User: The target is an archaeal SH3 domain-containing protein: MVPLQQVDSGTMALVVAGYEAQYPDPLTMNSGGALKIVKRRNEEWPGWVFCESQSGKRGWVPEKSIKIDGETAVAQQNYVAREVTVMEGEIVRIESVESGWAWVTNMTDATGWVPLKNLKIVE

The starting nanobody, numbered sequentially along its chain, is: EVQLVESGGGLVQPGGSLTLSCAASGFTFSSNFMAWYRQAPGKKRELVAGIAINGNTMYDDSVKGRFTISRDNAKNSVYLQMNSLRAEDTAVYYCARAAIVNDYTARLVWGQGTLVTVSS

This is the structural model for those sequences.
């Protein structure tokens, strides 16, 4: 069981399985921006909604970061759907956690999302 | 049994340089993330630099451009080259590796440390 709710900002984590970023041109949204809903549910990662921005870019966004109205939504905060590639045996710095994913800084100073299941928290 | 033995600490003037060494044994060195941490009096032990299995490196912002971590897998050793030393770099420096503990966590395993004192 992964302890998803209590990771302090700046906590180090060991990459125990590599992860390759899936969205090289990520969705970005600003508070108040309009989105189209492409897929309402992610069965594997509850709490994420697949959206399309007005620029046509697609990505997963936290459900709590949007207000859904039918097939559209309005962003409630700024957000970037950027993922980052990490390799087994690397260390990352976790800044925040959201619904099974961590926003990290990797060893090349790139930032983005990585699944928590690919990480072990360094105590 | 795992051993990490640091050496190379000492007294140095501001602006000076030191090279720290860490000799490792008791585990497969080439398959491990290795790091240097430091602890100043009254402060928490903090990451200084890390080096991954693939050679990628990470540095605390306070030491970027001044410190360089490296590893020599043939000698089971990790090094920290410290240049442009400042008084705030005074600390006990520890060599460390991350050992997996359970499904969620890893634990740092430390050496005994080597004291670096930067004083005029």
């Amino acid at each position: 069981m992964v302890p998803l709710q209590q990771v302090d900002s700046g906590t180090m984590a060991l990459v125990v399985a590599g992860y390759e970023a899936q969205y090289p041109d990520p969705l970005t949204m600003n508070s108040g921006g309009a989105l189209k809903i492409v897929k309402r549910r992610n069965e594997e990662w509850p709490g994420w909604v697949f959206c399309e921005s007005q620029s046509g870019k697609r990505g997963w966004v936290p459900e709590k970061s949007i207000k859904i109205d039918g097939e559209t939504a309005v962003a409630q905060q700024n957000y970037v759907a950027r993922e980052v590639t990490v390799m087994e045996g690397e260390i990352v710095r976790i800044e925040s956690v959201e619904s099974g994913w961590a926003w990290v800084t990797n060893m090349t100073d790139a930032t983005g999302w990585v699944p928590l299941k690919n990480l072990k928290i360094v105590e | 049994e795992v051993q990490l033995v640091e050496s190379g600490g000492g007294l140095v003037q501001p602006g000076g340089s030191l090279t720290l060494s860490c000799a490792a044994s008791g585990f497969t060195f080439s398959s491990n993330f290795m790091a240097w941490y430091r602890q100043a009096p009254g402060k928490k032990r903090e990451l200084v630099a890390g080096i991954a299995i693939n050679g990628n490196t990470m540095y605390d912002d306070s030491v970027k451009g001044r410190f360089t971590i490296s590893r020599d897998n043939a000698k089971n050793s990790v090094y920290l080259q410290m240049n442009s030393l400042r008084a705030e770099d005074t600390a006990v420096y520890y060599c460390a590796r991350a050992a997996i503990v359970n499904d969620y966590t890893a634990r740092l395993v430390w050496g005994q440390g080597t004291l670096v004192t930067v004083s005029s």

All structures and binding outcomes here come from predictions of the complex, not from measurements.

The first mutant is Asn56→Tyr + Tyr104→Leu + Leu108→Gln, in the binder's CDR2 and CDR3 loops. The parent has no reliable pose, so the old residues have no assignable contacts. Do we lose affinity?

Expert: Yes, predicted affinity falls. The mutant cannot be placed reliably either, so contacts offer no explanation.

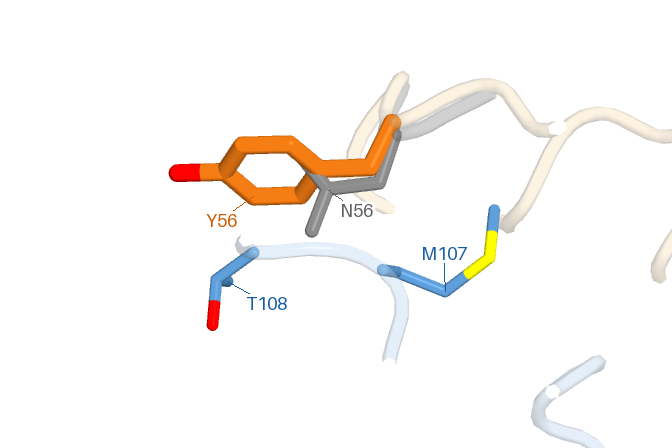
Asn56→Tyr near target Met107 and Thr108, with the parent laid onto the mutant's pose, the old side chain gray, the new one orange and target residues blue. The close-ups each come from a single predicted structure, whose polar contacts are dashed; the text follows the consensus of the predictions, so the two can differ.

User: Is binding better after Ile53→Asn + Asn54→Tyr in CDR2, together with Ala106→Lys in CDR3?

Expert: No, it is predicted to be worse. Rearranging CDR2's polar and hydrophobic groups while adding a positive charge to CDR3 leaves the pose unsettled.

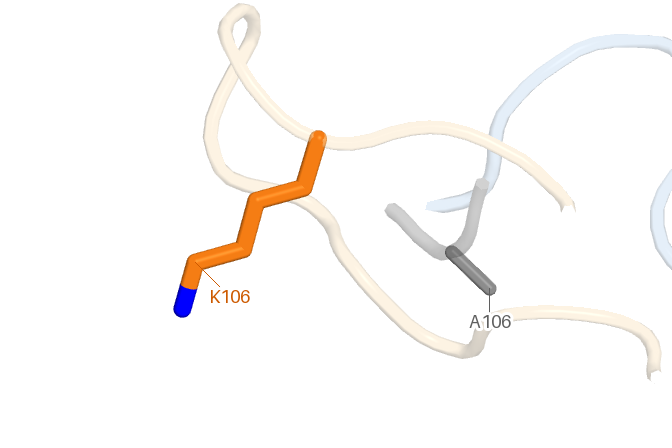
Ala106→Lys, with the parent laid onto the mutant's pose and no target residue close enough to draw.

User: Would Ile100→Met + Asp103→Trp + Thr105→Trp, all in CDR3, outcompete the parent?

Expert: No, it would be expected to lose. Two tryptophans offer plenty of surface to bury, but no convincing binding mode emerges.

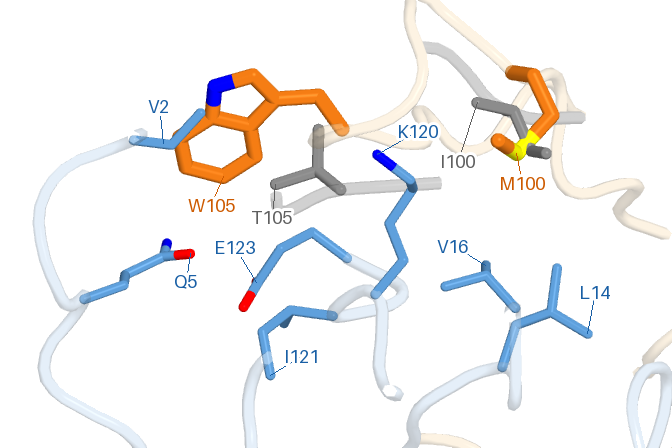
Thr105→Trp and Ile100→Met, with target residues including Leu14, Lys120, Ile121 and Glu123.

User: Does Met58→Ser + Tyr104→Ala + Ala106→Asp, spanning CDR2 and CDR3, make a stronger binder?

Expert: No, it is modelled as a weaker one. It trims two large side chains and adds an acid, but with the pose uncertain, the cause stays open.

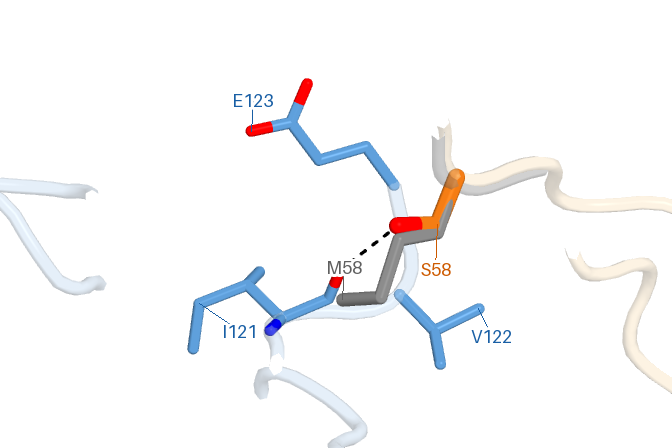
Met58→Ser near target Ile121, Val122 and Glu123, with the parent laid onto the mutant's pose.

User: Could you say whether Asn32→Thr + Asn56→Ser + Arg107→Lys, one change in each CDR, is favourable?

Expert: It is predicted to be neutral. These conservative changes preserve polarity and charge, and the pose remains undefined. The starting design stays the parent.

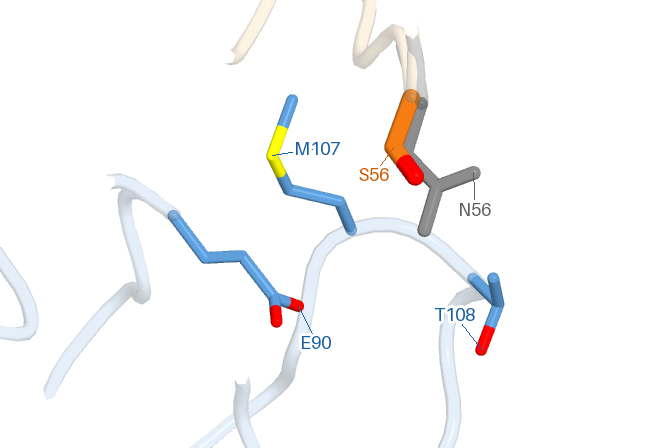
Asn56→Ser with target Glu90, Met107 and Thr108.

User: Would you expect Ala98→Gly + Asp103→Thr + Thr105→Leu, in CDR3, to loosen the binder's hold?

Expert: Yes, the computed hold loosens. Glycine can make a loop floppier, though there is no dependable pose to check that idea against.

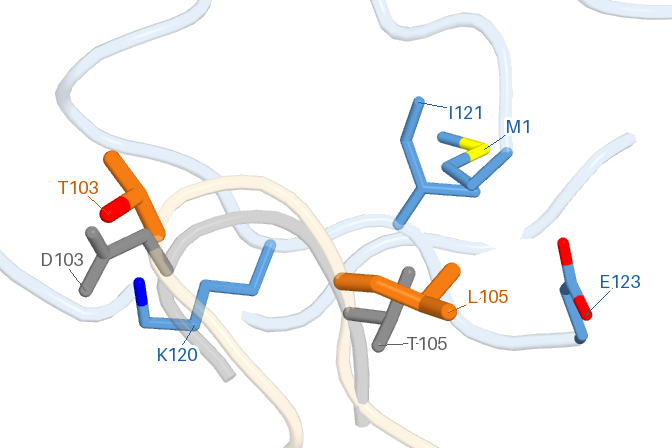
Thr105→Leu and Asp103→Thr with target Met1, Lys120, Ile121 and Glu123.

User: If we make Asn102→Trp + Tyr104→Trp + Leu108→Lys, again in CDR3, do we lose affinity?

Expert: Yes, affinity is predicted to fall. Extra aromatic bulk again fails to settle the binder on a site, so we keep the starting design.

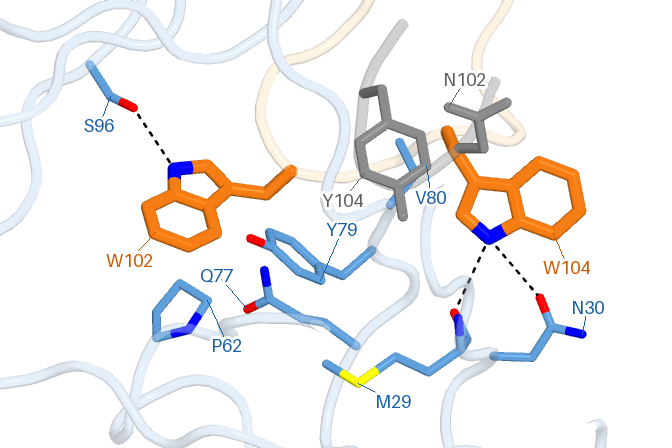
Tyr104→Trp and Asn102→Trp near target Met29, Pro62 and Tyr79, with the parent laid onto the mutant's pose.

User: Is binding better after Ile53→Met + Tyr104→Leu + Ala106→Val, in CDR2 and CDR3, or not?

Expert: Better, yes, by prediction, and this mutant becomes the parent. A credible pose now appears. Binder Val106 packs against target Leu14, Lys120 and Val122, and forms backbone-to-backbone hydrogen bonds with target Ile121 and Glu123. Binder Leu104 also pairs its backbone with target Ile121, while binder Met53 has no consistent contact.

CDR3 seems to lie along the target's last strand as though extending a sheet. Valine favours that extended shape and supplies a compact hydrophobic side chain, although this triple change cannot establish its share of the gain.

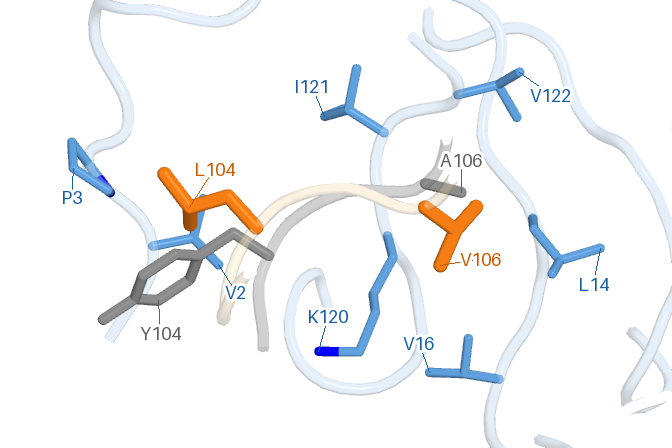
Ala106→Val and Tyr104→Leu, with target residues including Leu14, Lys120, Ile121 and Val122.

User: In CDR3, Asp103 hydrogen-bonds through its backbone to target Lys120. Would Asp103→Gln alone outcompete the parent?

Expert: No, the prediction is that it would lose, and the pose becomes uncertain. Removing a negative charge near the target's lysine may cost some attraction, or aspartate may help shape the loop in this parent.

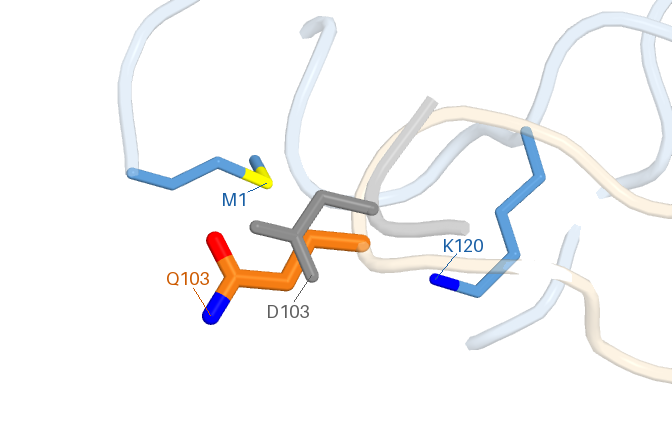
Asp103→Gln with target Met1 and Lys120.

User: Next is Ala52→Val + Asp103→Glu + Leu108→His. Ala52 in CDR2 grazes target Glu88, Asp103 has that backbone bond, and Leu108 in CDR3 rests on target Val122. Is this a stronger binder?

Expert: No, it is predicted to be far weaker, with no trustworthy pose. Histidine may suit the target's nonpolar valine less well than leucine does, but either other change could contribute.

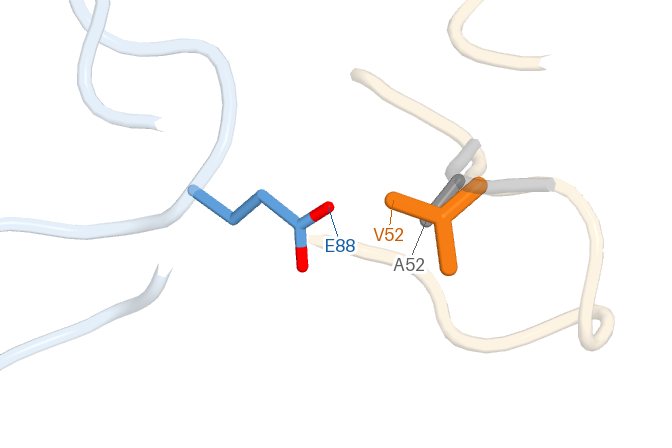
Ala52→Val near target Glu88, with the mutant laid onto the parent's pose.

User: Binder Met58 lies against target Glu88, binder Ile100 against target Lys120, and binder Arg107 forms a salt bridge with target Glu123. Is Met58→Ile + Ile100→Tyr + Arg107→Gln favourable?

Expert: No, it is computed to be unfavourable, and the placement is again unreliable. Neutral glutamine cannot keep the salt bridge, which is a plausible cost, though not one isolated here.

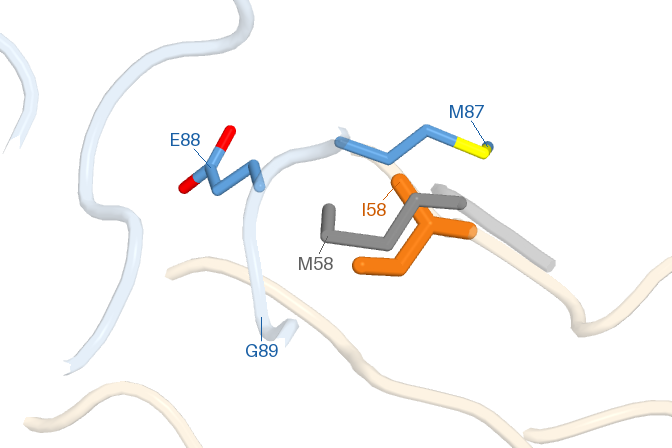
Met58→Ile with target Met87, Glu88 and Gly89.

User: Would you expect Ala52→Thr + Met58→Val + Thr105→Arg to loosen the hold? The first two old residues touch target Glu88, and Thr105 in CDR3 sits against target Ile121.

Expert: No, the modelled hold tightens, and all three changes carry forward. Binder Arg105 keeps the contact with target Ile121 and reaches target Glu123, while Thr52 and Val58 in CDR2 only brush target Glu88. Elsewhere, binder Asp60 gains target Met87 and binder Trp110 gains target Ile91, while binder Leu47 leaves target Met107.

A long, positive side chain plausibly suits the target's acidic end, although the contact seen is packing rather than a salt bridge. The framework's adjustment may matter too.

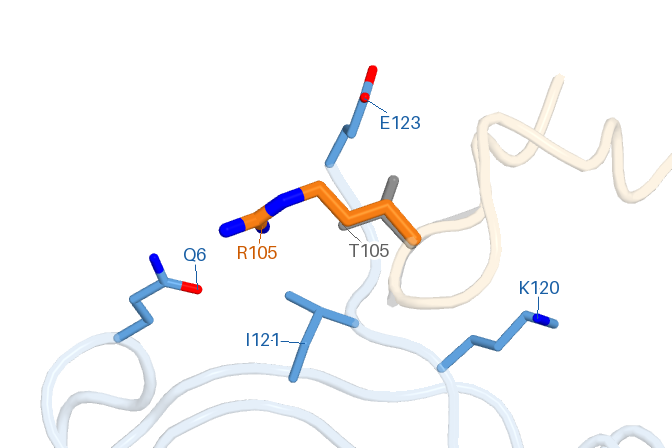
Thr105→Arg with target Gln6, Lys120, Ile121 and Glu123.

User: Asn32 in CDR1 has no persistent target contact. If we make Asn32→Asp, do we lose affinity?

Expert: No, we gain predicted affinity, and this becomes the parent. The aspartate makes no lasting contact either, and binder Asp60 loses its touch on target Met87. The gain belongs to this single change, but the contacts do not explain it.

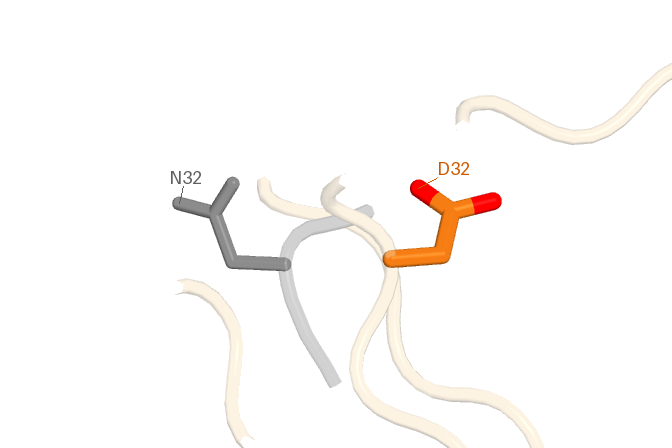
Asn32→Asp, with no target residue close enough to draw.

User: Is binding better after Thr52→Trp + Asp103→Gln + Leu108→Tyr? In that order, the old residues skim target Glu88, make a backbone bond to target Lys120, and pack against target Ile91 and Val122.

Expert: Not better; predicted binding is about unchanged, so the parent stays. Binder Trp52 packs against and hydrogen-bonds to target Glu88, binder Gln103 keeps the backbone bond, and binder Tyr108 adds target Leu14 to the leucine's partners.

Asp103→Gln alone scores worse in an earlier parent, so it may offset gains here. Alternatively, the added contacts may simply be worth little.

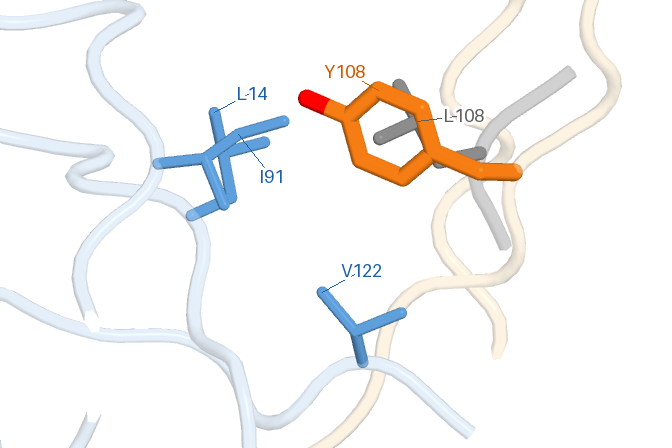
Leu108→Tyr with target Leu14, Ile91 and Val122.

User: Phe33 in CDR1 rests on target Gly89. In CDR3, Ile100 meets target Lys120, and Leu104 touches target Met1 while bonding to target Ile121. Is Phe33→Tyr + Ile100→Arg + Leu104→Gln a stronger binder?

Expert: No, it is expected to be weaker. Binder Tyr33 adds target Leu14, and binder Gln104 shifts to target Val2 and Pro3 with its backbone bond intact. However, binder Arg100 puts a positive charge beside target Lys120, making repulsion a likely contributor. Binder Asp103 also loses its bond to that lysine, and binder Arg105 its packing with target Glu123.

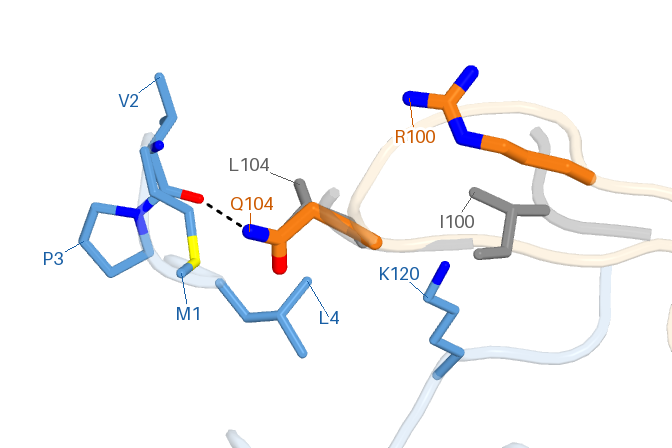
Leu104→Gln and Ile100→Arg with target Met1, Val2, Pro3, Leu4 and Lys120.

User: Binder Val106 nestles among target Leu14, Lys120 and Val122, with backbone bonds to target Ile121 and Glu123. Is Val106→Ala a favourable change?

Expert: No, it is predicted to be strongly unfavourable. Alanine keeps both backbone bonds but packs only against target Leu14. In the framework, Tyr37 and Trp110 lose target Ile91, and Glu46 loses target Met107.

Removing just two methyl groups thus disturbs contacts well beyond the loop. Backbone pairing appears insufficient by itself, and valine probably seats the whole binder by filling this hydrophobic spot.

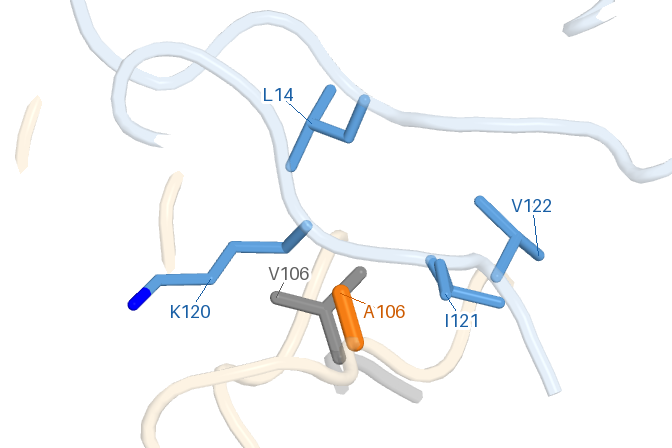
Val106→Ala with target Leu14, Lys120, Ile121 and Val122.

User: Would you expect Phe29→Ser + Ile100→Glu + Leu104→Tyr to loosen the hold? Phe29 in CDR1 has no regular contact, binder Ile100 leans on target Lys120, and binder Leu104 touches target Met1 and pairs with target Ile121.

Expert: No, the predicted hold tightens, making this the parent. Binder Glu100 forms a salt bridge with target Lys120, although binder Asp103 loses its backbone bond there. Tyr104, the binder's original residue, keeps the leucine's contacts and adds target Leu4. Binder Ser29 finds no steady partner.

Charge pairing is an attractive explanation, since the mutants with arginine or tyrosine at position 100 both fare worse than their parents. None of those changes is tested alone, however.

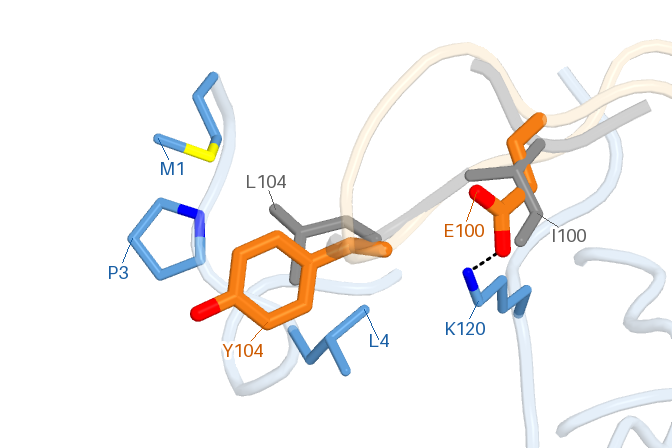
Leu104→Tyr and Ile100→Glu with target Met1, Pro3, Leu4 and Lys120.

User: Would Glu100→Ile + Arg105→Thr + Val106→Ala outcompete the parent? These CDR3 residues respectively bridge to target Lys120, lie against target Ile121 and Glu123, and fill the space by target Leu14, Lys120 and Val122.

Expert: No, it would be expected to lose by a wide margin. The isoleucine touches target Lys120 without a salt bridge, the threonine reaches only target Ile121, and the alanine retains just its backbone bonds.

The surroundings shift too. Binder Phe33 trades target Leu14 for Glu88, and binder Thr52 and Leu108 lose target Glu88 and Val122, respectively. New contacts from binder Tyr37 to target Met107 and binder Ala98 to target Leu14 apparently cannot compensate. Val106→Ala alone already causes a large predicted loss, so the cost of the other two reversions is unclear.

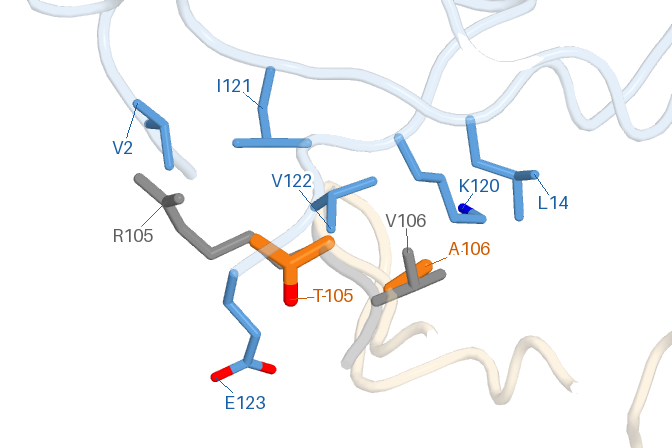
Val106→Ala and Arg105→Thr, with target residues including Leu14, Lys120, Ile121, Val122 and Glu123.

User: Which design is best overall, and what does this target want from a binder?

Expert: The best carries Phe29→Ser + Asn32→Asp + Ala52→Thr + Ile53→Met + Met58→Val + Ile100→Glu + Thr105→Arg + Ala106→Val. It is predicted to bind far better than the start, with moderate confidence in its interface.

Its sequence is: EVQLVESGGGLVQPGGSLTLSCAASGFTSSSDFMAWYRQAPGKKRELVAGITMNGNTVYDDSVKGRFTISRDNAKNSVYLQMNSLRAEDTAVYYCARAAEVNDYRVRLVWGQGTLVTVSS

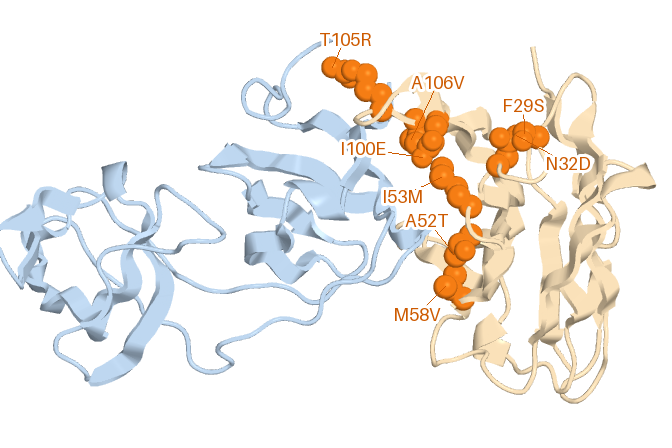
The whole final complex, with the target pale blue, the binder pale orange and side chains that differ from the start as orange spheres.

The predictions favour a CDR3 that pairs its backbone with target Ile121 and Glu123 through binder positions 104 and 106. The clearest side-chain preference is at 106, for a branched hydrophobic residue, valine, against target Leu14, Lys120 and Val122. Around it they favour complementary charges: an acid at binder position 100 for target Lys120, and arginines at 105 and 107 beside target Glu123. Binder Asp32 is favoured too, for no evident reason.

Hydrophobic and aromatic side chains extend the modelled interface. Binder Tyr104 covers target Met1 and Leu4, binder Leu108 meets target Val122, and binder Phe33, Tyr37, Leu47 and Trp110 together engage target Leu14, Met87, Gly89 and Ile91.

The predictions argue against shrinking binder Val106 and, less certainly, against a positive charge at 100 or removing the charge at 103 or 107. They give no support to adding aromatic bulk merely to make more contacts.